# Side-chain requirements of a minibinder for a Bacteroidales acyltransferase

The starting design is a 93-residue minibinder that lays its first two strands against a Bacteroidales acyltransferase, pairing with it backbone to backbone. All structures and binding effects described here are computed, and none is measured at the bench.

Target sequence: MLGPNIGLGANAHISAINARFICKGHCAIAENLTVHTGNHARVVGMHVTDITEANKPKGYDQDVVVEEDVWIGSNVTLLAGVTIGRGSTIAAGAVVAKSVPPYSICGGVPAKFIKFYWTIDQILEHEAKLYPDSERYTCEYLEQVFRKYNK

Starting design: SNTLIIESEGVPPDGLVVKQKGPGGFDGLEFSLEDKELSKKLNKSVKKVYKARDKEKKVEIKFEVKKYLVKVTLESDKKGETLEIIIKKKKSQ

This is the structural model for those sequences.
């Protein structure tokens, strides 16, 4: 059996403070990935350095999740609370501040959706070959995702 | 599929560096922190839990280096293996 199938290049820097970095299998991740699960807070009347873990408002630390079958280019930064959807590709140099849909290509600073690289039928065929029925995306769900992003 | 989970508190500014060094399971990963002793024990613990995976569905090792408490857990089920690494800084005395 192959290992974890999480191909990390050199210098993957993971700062998973008070939240988790979760990376699922079959990912190809190039060098210099940076992950931050946390943020400093901004509070009126306080310098940013005066905010401690004890006085920090809630919601600034959130999990970062990389789903299965994801390709991430060099020098990508993943910020707190993002999910990198199954089968997506993140272009090199991107700063991902919002979650990306499955089977998409996203890039830029901040990262934006570019396109889906397969039709829904191709995604369904792909998943039928690789995933048990209970783990596959439905046609209905993929149609909703495509409608949201293909405009 | 296999899952890697990492959570930390109070680690050096560079965080935890993870690199796949070769083929194999989770024991093919190299974990690095600024503290060399912590890094060495972390990598040893990952290899140890991975070695024990065929005998137990869940294997856990806890250890302490300097100001850090570390827990390494490998849990196996029908879907795959999950390696969880939790690093926490001890409260000051």
């Amino acid at each position: 059996m192959l290992g974890p199938n999480i191909g990390l290049g050199a210098n993957a820097h993971i700062s998973a403070i008070n939240a988790r970095f979760i990376c699922k299998g079959h990912c190809a991740i190039a060098e210099n990935l940076t992950v931050h699960t946390g943020n400093h807070a901004r509070v009126v009347g306080m310098h940013v350095t005066d905010i401690t873990e004890a006085n920090k408002p809630k919601g600034y630390d959130q999990d970062v999740v990389v789903e299965e079958d994801v390709w991430i280019g060099s020098n990508v930064t993943l910020l707190a609370g993002v999910t990198i959807g199954r089968g997506s590709t993140i272009a090199a140099g991107a700063v991902v501040a919002k979650s990306v849909p499955p089977y998409s290509i996203c890039g830029g600073v901040p990262a934006k959706f570019i396109k889906f690289y397969w039709t829904i039928d191709q995604i369904l065929e792909h998943e039928a070959k690789l995933y048990p029925d209970s783990e596959r995306y439905t046609c209905e769900y993929l149609e909703q995702v495509f409608r949201k992003y293909n405009k | 599929s296999n899952t890697l989970i990492i959570e930390s508190e109070g680690v050096p500014p560079d965080g935890l560096v993870v690199k796949q060094k070769g083929p194999g399971g989770f024991d093919g990963l190299e974990f690095s922190l600024e503290d060399k002793e912590l890094s060495k024990k972390l990598n040893k613990s990952v290899k140890k839990v991975y070695k024990a995976r065929d005998k137990e569905k869940k294997v856990e090792i806890k250890f302490e280096v300097k100001k850090y408490l570390v827990k390494v857990t490998l849990e196996s089920d029908k879907k795959g293996e999950t390696l969880e690494i939790i690093i926490k800084k001890k409260k000051s005395q």

In the binder's first strand, L4 pairs with target C23, I6 with target F21, and S8 with target A16 and N18. In the second, L16 and V18 pair with target I14 and A12. Binder loop residues N2 and F26 rest against target P4.

Each mutant is built on, and compared with, the best design so far, termed the incumbent. Changes always refer to binder positions.

## The first strand and outlying positions

The first mutant is S8T/G24A. Binder S8 hydrogen-bonds to target A16 and N18, and binder G24 to target G3. The pair is worth a look because it leaves predicted binding about where it was. T8 keeps its hold on A16, while the backbone bonds to N18 and G3 lapse, which suggests that they are dispensable. The starting design stays.

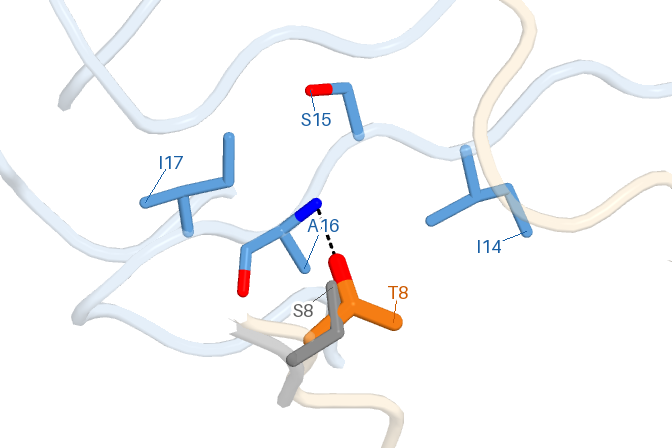
S8T beside target I14, S15, A16 and I17, with the old side chain in gray, the new in orange and target residues in blue. Each close-up shows one of several predicted models, with close polar atoms joined by dashes; the text counts only contacts that most of the models share.

K79G removes a loop lysine that only grazes target E135. When it is put into the binder, predicted affinity falls sharply, and the mutant cannot be placed reliably on the target. Lost charge attraction or a looser loop may contribute, but so faint a contact does not explain the effect.

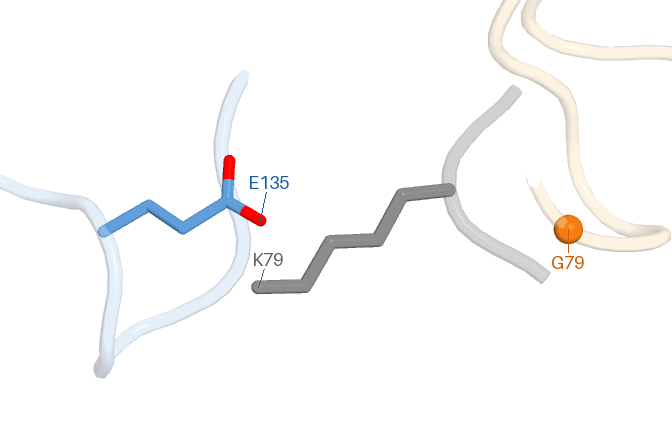
K79G near target E135, with the mutant laid onto the incumbent's pose.

I6K/L29D alters binder I6, which lies against target I14, and third-strand L29, which has no lasting target contact. Introducing the pair greatly lowers predicted affinity, and no dependable binding arrangement emerges. Charges at these hydrophobic positions could disturb the interface or the binder's fold, and neither change can be singled out.

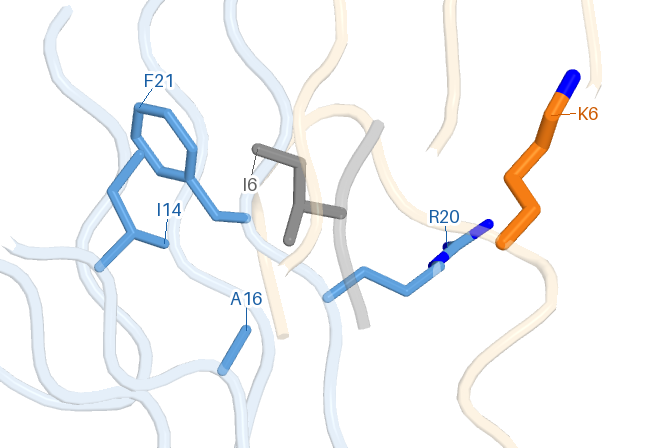
I6K, superimposed on the incumbent's pose, among target I14, A16, R20 and F21.

E9D shortens an acidic side chain that brushes target N18. Its computed binding outlook is neutral, and it is not retained. D9 only skims target I17 and N18, as suits a seemingly peripheral position.

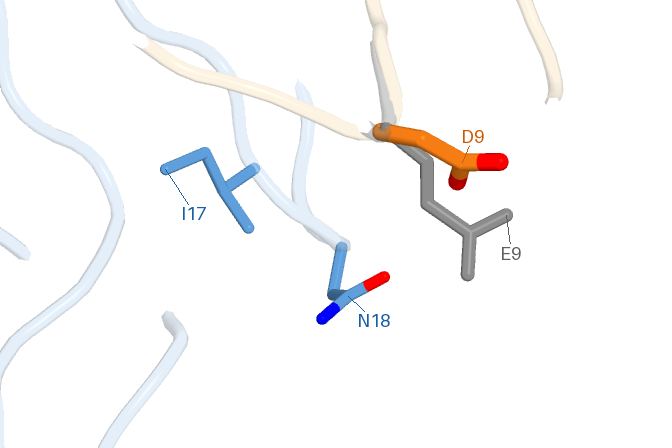
E9D beside target I17 and N18.

## The second and third strands

V17T/L29F changes binder V17, which sits against target N11 and H13, together with the unengaged L29. Owing to the pair, the modelled complex strengthens, and this mutant becomes the incumbent. T17 keeps only the N11 contact, while F29 reaches target P4 and I6. The ring plausibly covers a hydrophobic patch that leucine misses, and threonine may suit the polar N11, but their contributions cannot be separated.

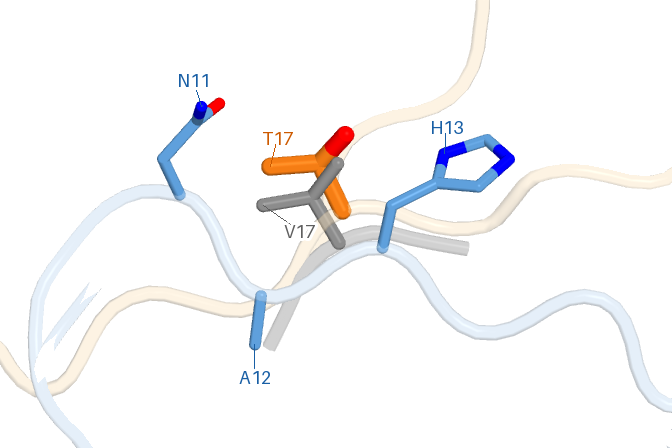
V17T beside target N11, A12 and H13.

T17I/F29E revisits both positions, replacing the threonine at target N11 and the ring at target P4 and I6. Introduced into this binder, the pair is a setback for predicted binding. Binder I17 leans on target H13 instead, and E29 scarcely reaches target M1 and L8. Binder V18 and Q20 gain contacts, while S1 loses its packing against target E68. A carboxylate is probably a poor cover for the nonpolar patch, though T17I may share the cost.

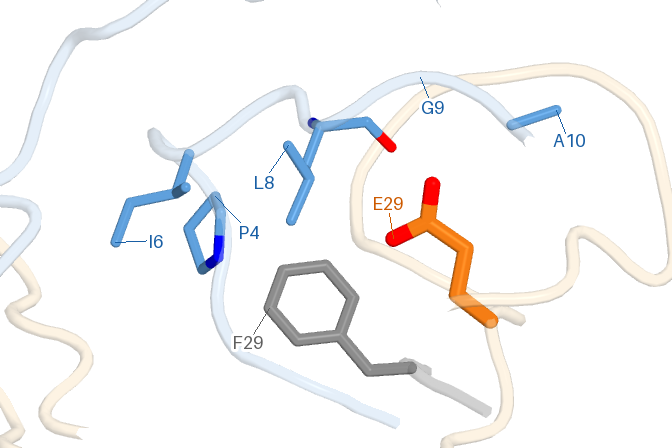
F29E with target P4, I6, L8, G9 and A10.

L16Q/Y50F involves binder L16, backbone-paired with target I14, and Y50, a helix residue without a stable target contact. The combination merits attention because it impairs predicted binding. Q16 loses the pairing and only grazes target A12, H13 and I14, while F50 remains unengaged. Leucine may help seat the second strand, although an effect of Y50F on the fold cannot be excluded.

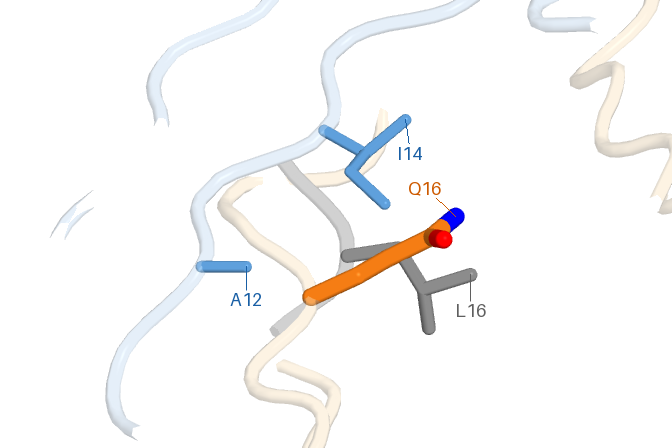
L16Q beside target A12 and I14.

## In and around the loop between the first two strands

G15H adds a side chain to a glycine that lightly touches target H13 and I14. With histidine in place, predicted affinity falls. Binder H15 settles against target S15, and binder T17 gains a hydrogen bond to target H13, so the contacts do not explain the loss. The loop may need a backbone conformation that glycine adopts most easily.

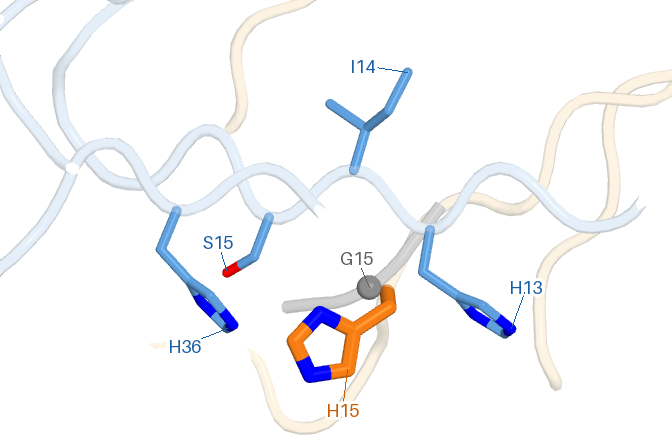
G15H among target H13, I14, S15 and H36.

P13G replaces a loop proline that makes no persistent target contact. Introducing it raises predicted affinity, and it joins V17T/L29F in the incumbent. G13 merely brushes target H13, and binder S8 loses its backbone bond to target N18. The gain therefore seems indirect, perhaps because a freer loop lets the neighbouring strands settle.

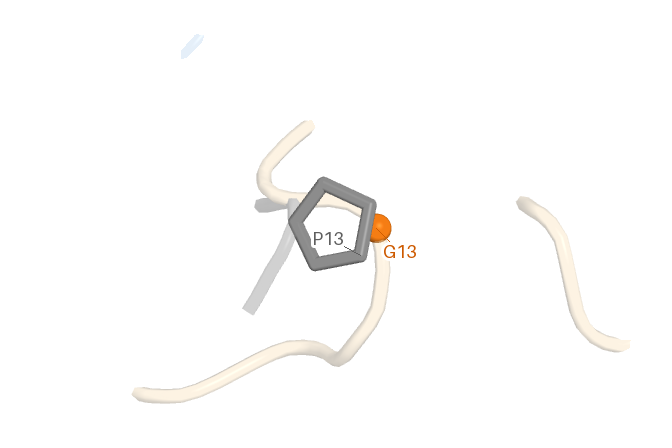
P13G, with no target residue close enough to be drawn.

D14L replaces an aspartate that, in the incumbent, makes only glancing contact with target H13. Owing to this change, the modelled complex weakens greatly. The binder shifts, leaving L14 at the fringe of target I14 and S15. Aspartate may support the turn, whereas leucine brings nonpolar surface with little to bury it against.

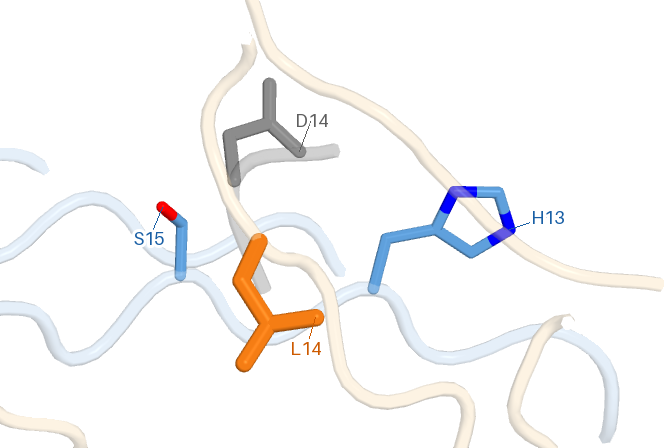
D14L near target H13 and S15.

E9R reverses the charge at the end of the first strand, where glutamate skims target N18. In this binder it is a neutral change for predicted binding, and the incumbent stands. R9 touches N18 just as lightly, and binder S8 regains its backbone bond to that residue. Together with E9D, this suggests that neither length nor charge matters much here.

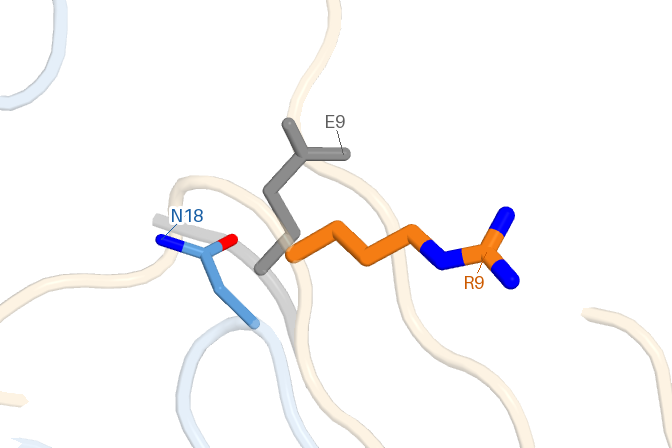
E9R beside target N18.

## Around the target's N-terminal segment

N2Q/G10N alters binder N2, which rests on target P4 and hydrogen-bonds to the backbone of target G3, P4 and G25, and binder G10, which grazes target I17. The pair is of interest because it impairs predicted binding. Q2 keeps the G25 bond and lies along target P4, N5 and I6, but trades the bonds to G3 and P4 for bonds to N5. Binder N10 hardly meets target I17 and E53, and binder S8 again pairs with target N18. The shorter amide may fit better at position 2, or the loop may miss its glycine.

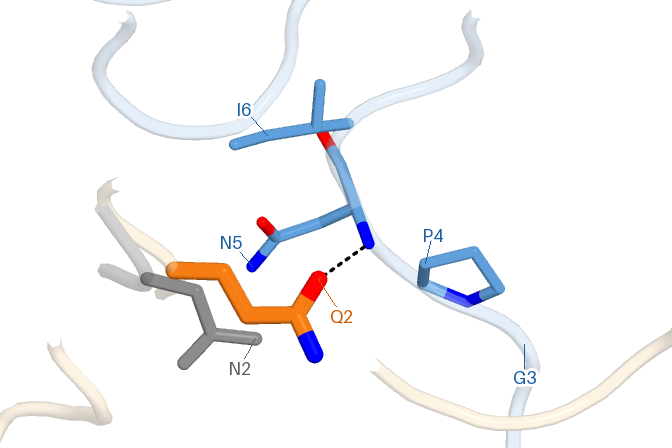
N2Q beside target G3, P4, N5 and I6.

N2Y/F29E replaces the same asparagine and the ring covering target P4 and I6. When both changes are made, predicted affinity falls. In a shifted pose, Y2 lies against target P4, I6 and G25 without asparagine's side-chain bonds, and E29 bonds to the backbone of target G3. Binder S1, E7 and T17 lose contacts with target E68, A19 and N11, respectively. The new interactions apparently fail to repay those lost, though either change could be responsible.

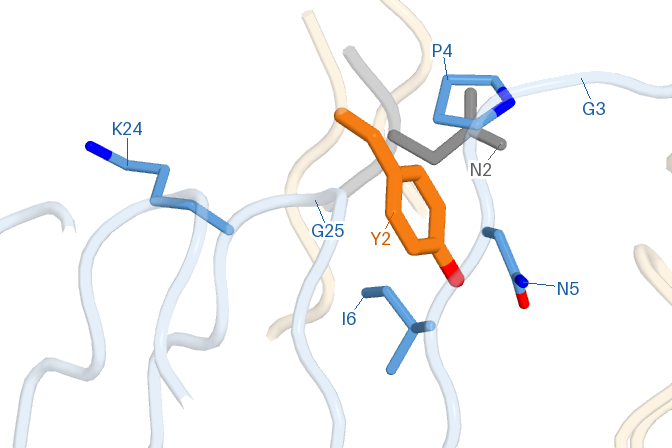
N2Y among target G3, P4, N5, I6, K24 and G25.

Q20V replaces a second-strand glutamine that presses against target L8 and hydrogen-bonds to its backbone. Introducing valine lowers predicted affinity steeply. V20 still meets L8 but has no side-chain group able to form that bond, which is the likeliest reason for the loss.

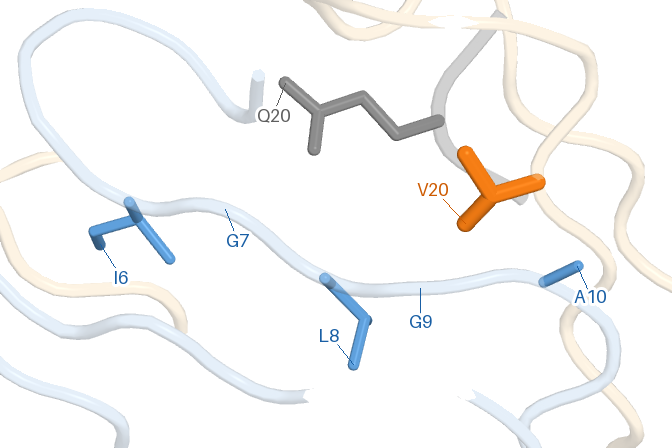
Q20V beside target I6, G7, L8, G9 and A10.

G15S/F29S changes the glycine that skirts target H13, I14 and S15, and the phenylalanine on target P4 and I6. The computed binding outlook is strongly negative, and no trustworthy pose is found. Serine may constrain the loop at position 15 and be too small and polar at position 29. Both readings agree with earlier mutants, but neither is isolated here.

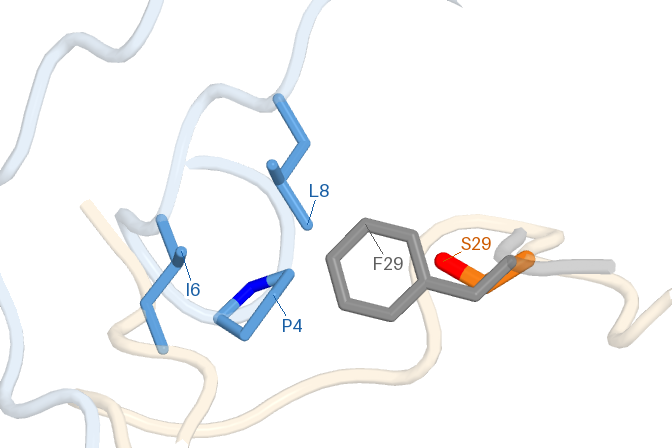
F29S, overlaid on the incumbent's pose, near target P4, I6 and L8.

## What the target asks of a binder

The best design overall carries P13G/V17T/L29F. It is predicted to bind far better than the start, with a confidently modelled interface.

Final design: SNTLIIESEGVPGDGLTVKQKGPGGFDGFEFSLEDKELSKKLNKSVKKVYKARDKEKKVEIKFEVKKYLVKVTLESDKKGETLEIIIKKKKSQ

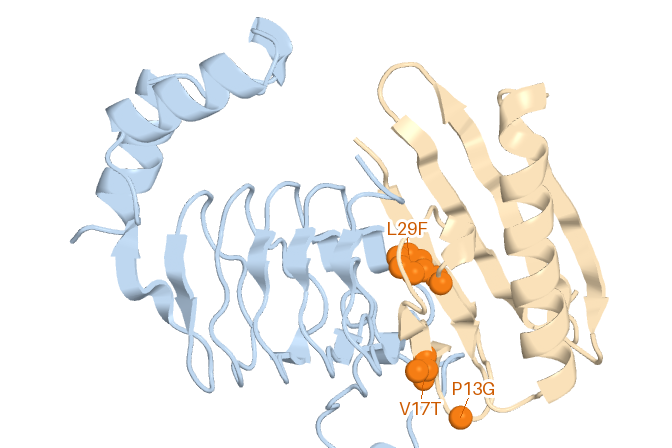
The final complex, with the target in pale blue, the binder in pale orange and side chains that differ from the start as orange spheres.

The predictions favor an interface carried by backbone pairing through binder L4, I6, S8, L16 and V18, with hydrophobic side chains at binder positions 6 and 18 meeting target I14 and L8. They favor amides that bond to the target's backbone, clearly glutamine at position 20 and more tentatively asparagine at position 2. Phenylalanine at position 29 suits target P4 and I6, alongside threonine at position 17, although neither position is ever changed alone.

In the binder's connecting loop, the preference is for glycine at positions 13 and 15 with aspartate between them, while nearby position 9 accepts either charge. The predictions argue against removing binder K79 and, on the evidence of paired changes, against charged or polar replacements at binder positions 6, 16 and 29. Residues that hardly meet this target can still matter greatly to predicted binding, so sparse contact alone does not make a position safe to change.